The target is NAD(+) diphosphatase from Bacillota.

Target sequence: MYCINCGTQLITKTDGIDGQVPYCPHCHKFQYPPFNSAISTVILSPDLKKILLIKQYGRKDNILVAGYVTKGENLETTLKREIKEEVNLEIKNYLYNDNQYYAPSNTLITNFIVISKNTNIRLTNEVDDAQWYPIDEALKVIKPQSLASYFLNKAVNKIKNIR

Starting minibinder: MKETIEELKKKLYELFLAFKYFMRQNFGYSKFPIGEDNLSLKEYKKQLEKARKKVESATEVDEEKRENARRFIAQLYDIIREIEKQQ

Here is the predicted structure of the unmutated complex.
């Protein structure tokens, strides 16, 4: 309920036939709701036997590498950038897994399965912990009942069909 | 009437969503958490300090946008401080 330009709390105001629309009284502009785009990724070791899980933001939950798409990027550019920035890995191959609208952050999240070129993680100051887990262990330790677990389960089913 | 901690946490979250969008659009800054509705106050402060450093180093960005970023950050810190006073 806040202006994306100045942080002033929005009110509602009639904008003709569009009806009641959020309005910033400081900027004197209507704000039609924007949303965000992000990627998340199930990263496989080169031998396809392990999945990378991380911990971030002072939390102890295991989650997936993820990041917002920035202005001017496509999804592939974002994917390569986020993986390099967070865990310092290079992509060998990737494929689309699934997507979901994540209402809590108003974000369309597109998930990819990534095969890494290497396994040597260099932890950056953006990530608290990162570990490779055998696939079956990754399913057990990922944050339960989360979007991350949903994407991981879908990815694992696809990986098993690849073998 | 004094706002409850729950109301202040909701205000913090919603303002932070707007700030994240602002920083991506105006500074190309995309290092914020995607799902953060249970961040600690300590983690919020860490995120705000990282963003402040980007704002102050981004001299190529229009000064009006940099001032708006500072206004966002000040508002977010004010809410955090109010929560801390009540805890």
């Amino acid at each position: 309920m806040y202006c994306i330009n100045c942080g002033t709390q929005l009110i509602t105001k009639t904008d003709g036939i569009d009806g009641q629309v959020p309005y910033c009284p400081h900027c004197h502009k209507f704000q039609y709701p924007p949303f965000n785009s992000a990627i998340s990724t199930v990263i496989l070791s080169p031998d396809l036997k392990k999945i990378l899980l991380i911990k971030q933001y002072g939390r102890k939950d295991n989650i997936l590498v993820a990041g917002y798409v920035t202005k001017g990027e496509n999804l592939e550019t974002t994917l390569k950038r986020e993986i390099k920035e967070e865990v310092n890995l290079e992509i060998k191959n990737y494929l689309y897994n699934d997507n979901q609208y994540y209402a809590p952050s108003n974000t369309l999240i597109t998930n990819f399965i990534v095969i890494s070129k290497n396994t040597n993680i260099r932890l950056t100051n953006e990530v608290d912990d990162a570990q490779w887990y055998p696939i079956d262990e990754a399913l057990k330790v990922i944050k339960p009942q989360s979007l991350a677990s949903y994407f991981l389960n879908k990815a694992v089913n696809k990986i098993k069909n690849i073998r | 009437m004094k706002e409850t901690i729950e109301e202040l946490k909701k205000k913090l979250y919603e303002l932070f969503l707007a700030f994240k969008y602002f920083m991506r659009q105006n500074f190309g800054y995309s290092k914020f958490p995607i799902g953060e509705d249970n961040l600690s106050l300590k983690e919020y402060k860490k995120q705000l300090e990282k963003a402040r450093k980007k704002v102050e180093s981004a001299t190529e960005v229009d000064e009006e946008k940099r001032e708006n970023a500072r206004r966002f950050i000040a508002q977010l810190y004010d809410i955090i401080r109010e929560i801390e006073k009540q805890q």

All structures here are modelled, so every effect on binding is a prediction rather than a measurement.

## Mutant 1: K20A, K31L, I34V

In the starting binder, K20 of helix 1 hydrogen-bonds to target Y68, and loop residue K31 rests on target E126. Loop residue I34 sits against target A38, A66, G67 and Y68, with a backbone hydrogen bond to S105. The short version is likely better binding, and this mutant becomes the parent, the best design so far.

A20 and L31 make no lasting contact. V34 loses the S105 bond but adds target I109, while the backbones of binder F32 and G35 bond to target Y68 and Y102. The smaller valine may let the loop settle better, though its effect is not isolated.

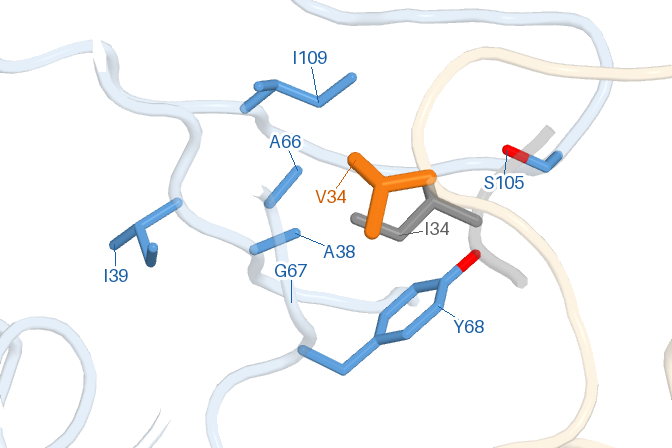
I34V near target A38, A66, G67, Y68 and I109, with the old side chain gray, the new one orange and target residues blue. Throughout, dashed lines are the polar contacts of just the one model drawn; only those that persist from model to model count as bonds in the text.

## Mutant 2: R24N, E43K

Binder R24 hydrogen-bonds to target N36 and lies against Y68, while E43 of helix 2 forms a salt bridge with target R59. These substitutions probably impair binding severely, and the parent stays.

Neither new residue holds a contact. Asparagine is presumably too short, and lysine brings a like charge toward R59.

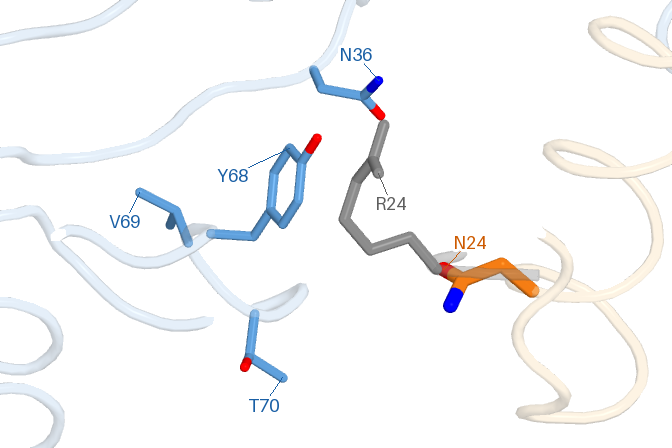
R24N beside target N36 and Y68.

## Mutant 3: L15Q, F22Y

On helix 1, L15 touches target Y2 and G7, and F22 touches target I4 and N5. The predicted effect is strongly unfavorable, so neither substitution is kept.

Q15 loses G7. Y22 keeps its partners, but binder N68 loses its bond to target N5 and F72 its contact there. Added polarity may suit this closely packed patch poorly.

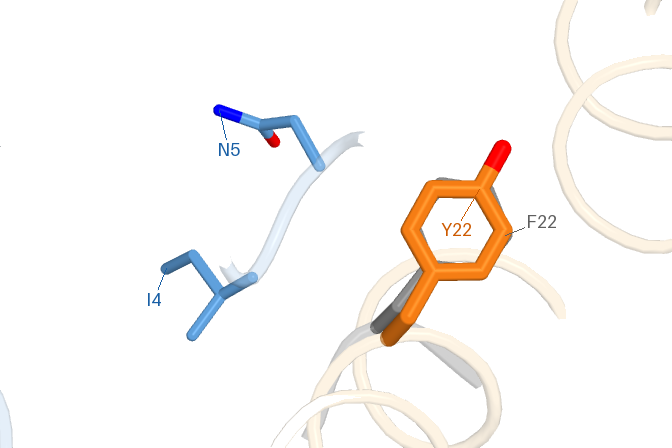
F22Y beside target I4 and N5.

## Mutant 4: D37I, F72S

Binder loop residue D37 hydrogen-bonds to target Y102 and touches P104, while F72 of helix 3 covers target I4 through G7. Relative to the parent, predicted binding deteriorates sharply, and the pair is dropped.

I37 touches target P104 and S105 without the Y102 bond, and S72 only grazes target C6 and G7. The missing bond and the missing aromatic surface could both matter.

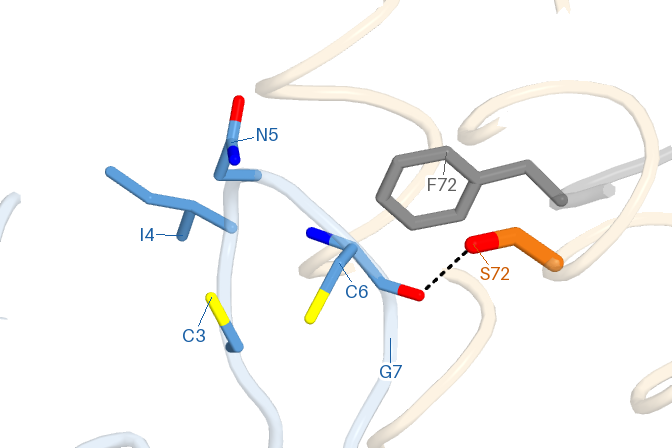
F72S opposite target C3 through G7.

## Mutant 5: K11M, L15F, A18V

Along helix 1, K11 brushes target Y2, L15 meets Y2 and G7, and A18 meets Y2 and I4. Against the parent, this mutant is predicted to bind worse and is set aside.

The new residues keep the same partners, but binder F22 and F72 both lose target I4. The added bulk may push these rings out of place.

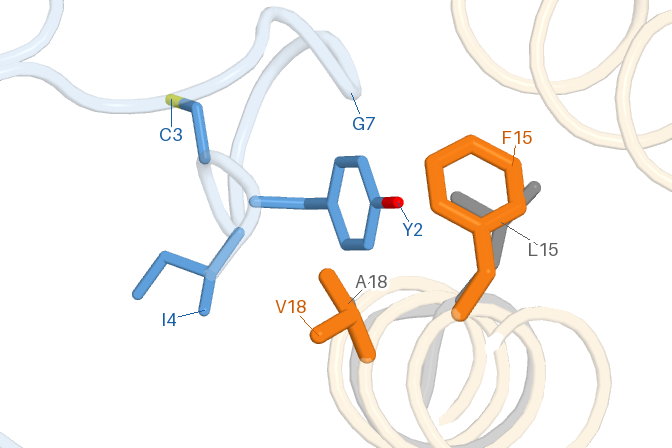
A18V and L15F near target Y2, I4 and G7.

## Mutant 6: Y13W, Q75M

Y13 of helix 1 and Q75 of helix 3 hydrogen-bond to the target backbone, at P104 and G7 respectively. Together the substitutions are expected to strengthen binding, and the mutant becomes the parent.

W13 keeps the P104 bond, while M75 trades its bond for packing against G7. A larger ring that still donates a hydrogen bond may help, as may the nonpolar methionine, but their contributions cannot be separated.

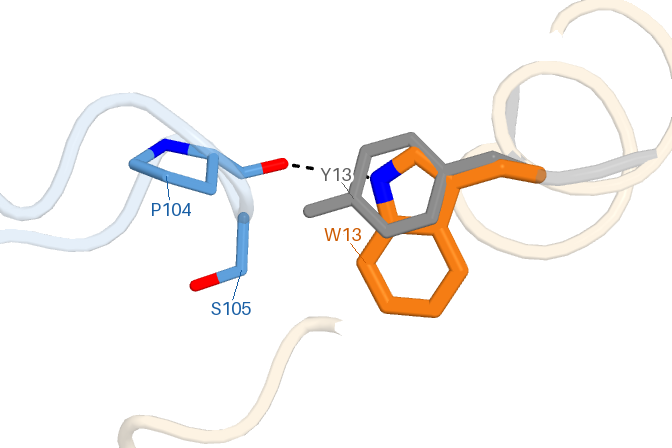
Y13W beside target P104 and S105.

## Mutant 7: V34I, E43H

Binder V34 nestles among target A38, A66, G67, Y68 and I109, and binder E43 pairs with target R59. In short, binding is likely worse, and the parent stands.

I34 keeps valine's partners. H43 lies against target Y57 and bonds to its backbone, but the R59 salt bridge goes, as does one between binder E36 and target K143. Lost charge pairing is a plausible cause, so this is no clean test of valine against isoleucine.

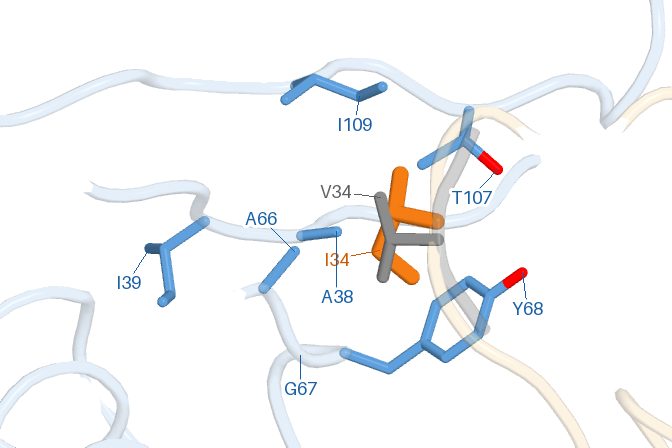
V34I among target A38, A66, G67, Y68 and I109.

## Mutant 8: E14D, K46E, K50R

Binder E14 leans on target Y2, while K46 and K50 of helix 2 have no stable partner. These substitutions probably make no real difference to binding and are not carried forward.

D14 still reaches Y2, and E46 and R50 stay unengaged, which may explain why even a charge reversal is tolerated.

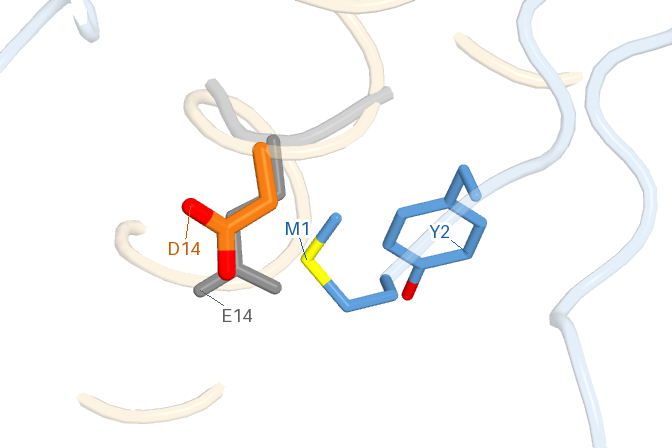
E14D beside target M1 and Y2.

## Mutant 9: F32L, K50R

Binder loop residue F32 lightly touches target Y57 and Y68, and K50 holds no contact. The predicted effect is roughly neutral, and the parent is retained.

L32 settles against Y68, and R50 skims target E126. Position 32 apparently does not need an aromatic ring.

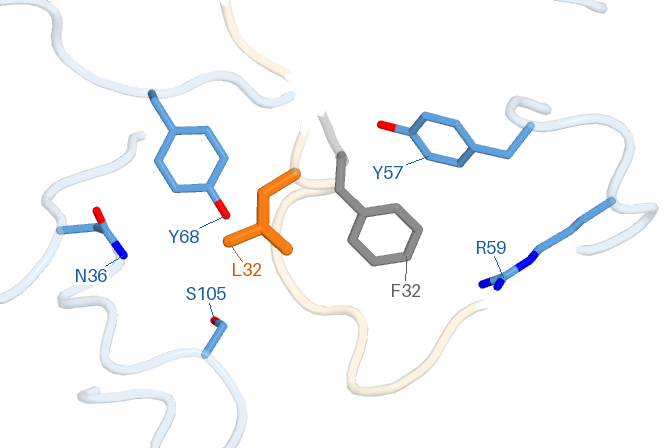
F32L near target Y57, Y68 and S105.

## Mutant 10: E36F, R66K

Binder loop residue E36 forms salt bridges with target R59 and K143, while R66 of helix 3 has no regular partner. Relative to the parent, predicted binding improves, and both substitutions are carried forward.

F36 lies against target Y57 and R59, and binder P33 gains target Q56. K66 stays unengaged, so F36 is the likelier contributor, though it is not tested alone. A ring against tyrosine and arginine may be worth more than salt bridges that compete with water.

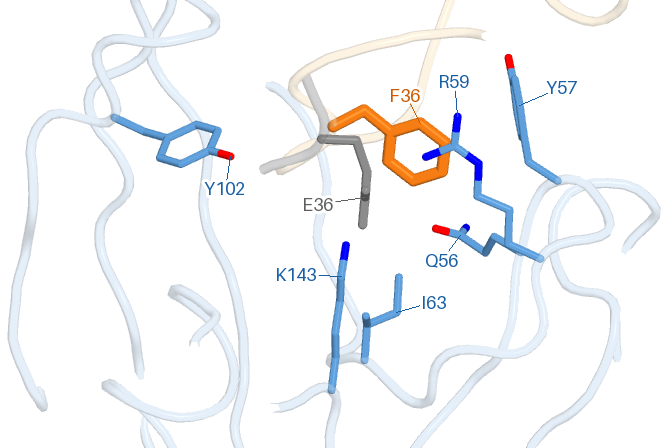
E36F near target Q56, Y57, R59 and K143.

## Mutant 11: L39F, K50R

Binder loop residue L39 only grazes target R59, and K50 has no lasting contact. Compared with the parent, modelled binding is worse, and the mutant is dropped.

Neither new residue engages the target, and binder F32 loses target S105. K50R appears in two neutral mutants, so suspicion falls on L39F, though the contacts offer little explanation.

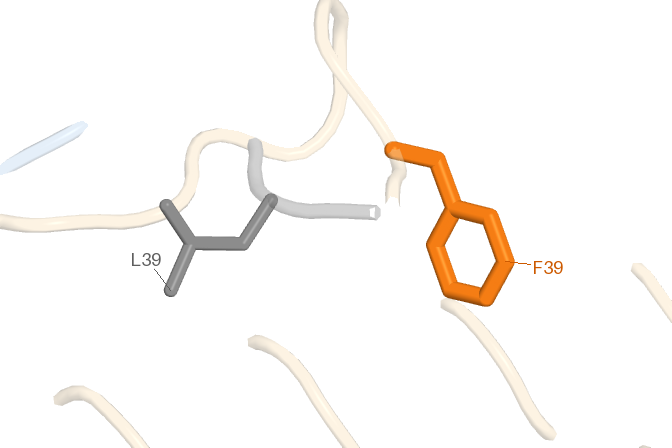
L39F, with the old binder overlaid on the new pose and no target residue close enough to draw.

## Mutant 12: R24G, D37E

Binder R24 bonds to target N36 and touches Y68, while binder D37 bonds to target Y102 and touches P104. The pair is expected to weaken binding and is not kept.

G24 loses both partners, and E37 retains only P104. Glutamate preserves the charge, so aspartate's length may be what suits the Y102 bond. Glycine may also loosen helix 1.

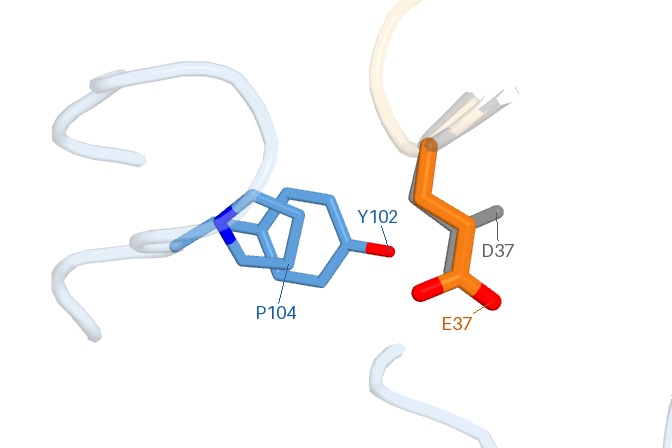
D37E beside target Y102 and P104.

## Mutant 13: F22L, G35I, L39F

Binder F22 contacts target I4 and N5, the G35 backbone bonds to target Y102, and L39 brushes target R59. The short version is likely much worse binding, so the parent stays.

L22 and F39 keep the same partners. I35 presses against target Y102, I109 and L147, but neither it nor binder D37 bonds to Y102, and binder F36 loses target Y57. A branched residue replacing glycine plausibly distorts the loop, although the other substitutions may contribute.

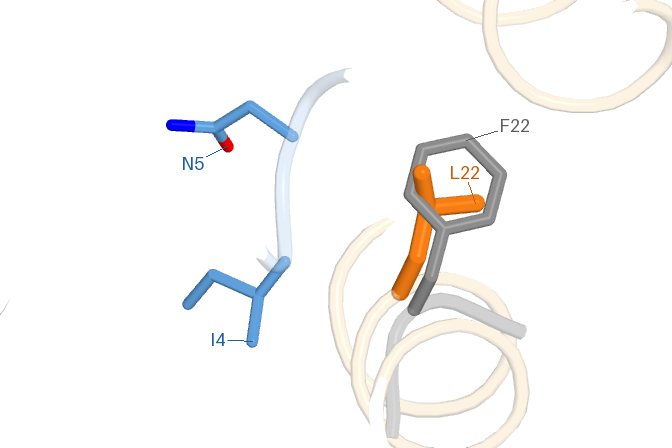
F22L beside target I4 and N5.

## Mutant 14: A18V, F36E

Binder A18 touches target Y2, and F36 rests on target Y57 and R59. These substitutions probably impair binding greatly and are discarded.

E36 regains its salt bridges with target R59 and K143 at the expense of the ring's packing. V18 reaches target I4, while binder F22 loses I4 and L15 loses target G7. This fits both the crowding suspected in mutant 5 and the aromatic preference suggested by mutant 10.

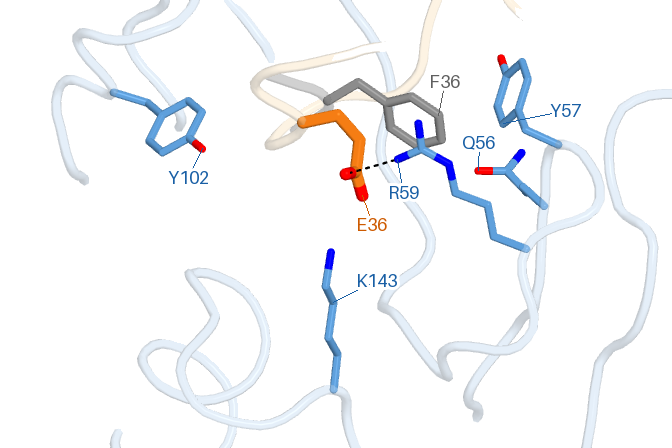
F36E near target Y57, R59 and K143.

## Mutant 15: L17V, F72W

L17 of helix 1 touches target S105, and binder F72 spans target I4 through G7. The predicted effect is highly unfavorable, and the parent is unchanged.

V17 keeps S105, but W72 holds only G7, and binder N68 and R71 lose interactions with target C6. Tryptophan seems too large here. Alongside the serine in mutant 4, this suggests a site matched to phenylalanine.

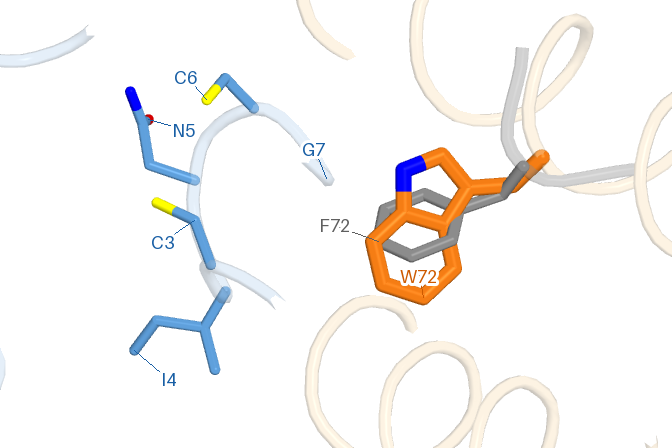
F72W opposite target C3 through G7.

## What the predictions favor

The best design is mutant 10, which carries Y13W, K20A, K31L, I34V, E36F, R66K and Q75M. It is predicted to bind far better than the start, with a confidently modelled interface.

Final sequence: MKETIEELKKKLWELFLAFAYFMRQNFGYSLFPVGFDNLSLKEYKKQLEKARKKVESATEVDEEKKENARRFIAMLYDIIREIEKQQ

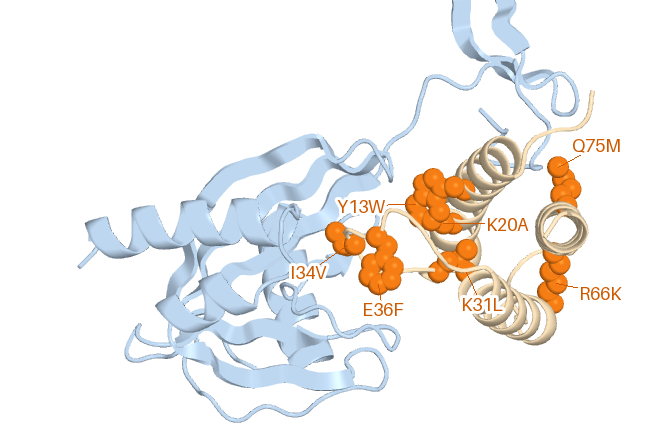
The final complex, with the target pale blue, the binder pale orange and side chains that differ from the start as orange spheres.

Because the substitutions come in groups, preferences at single positions are inferences. Against target Y2 through T8, the predictions favor closely fitted nonpolar residues on helices 1 and 3: L15, a small A18, F22 and F72. Binder Y21 and M75 add packing, and N68 and R71 bond to the target backbone. Toward target P104, position 13 suits a ring that donates a hydrogen bond.

In the binder loop, they favor a compact hydrophobic residue at 34, glycine at 35, an aromatic ring at 36 against target Y57 and R59, and aspartate at 37 for target Y102. On either side, binder R24 supplies the reach to target N36, and E43 the negative charge for target R59.

Binder positions 14, 32, 46 and 50 appear to tolerate the substitutions tried. The predictions argue against added polarity at 15 and 22, added bulk at 15, 18, 35 and 39, a much smaller or larger residue at 72, and giving up the polar interactions of R24, D37 and E43.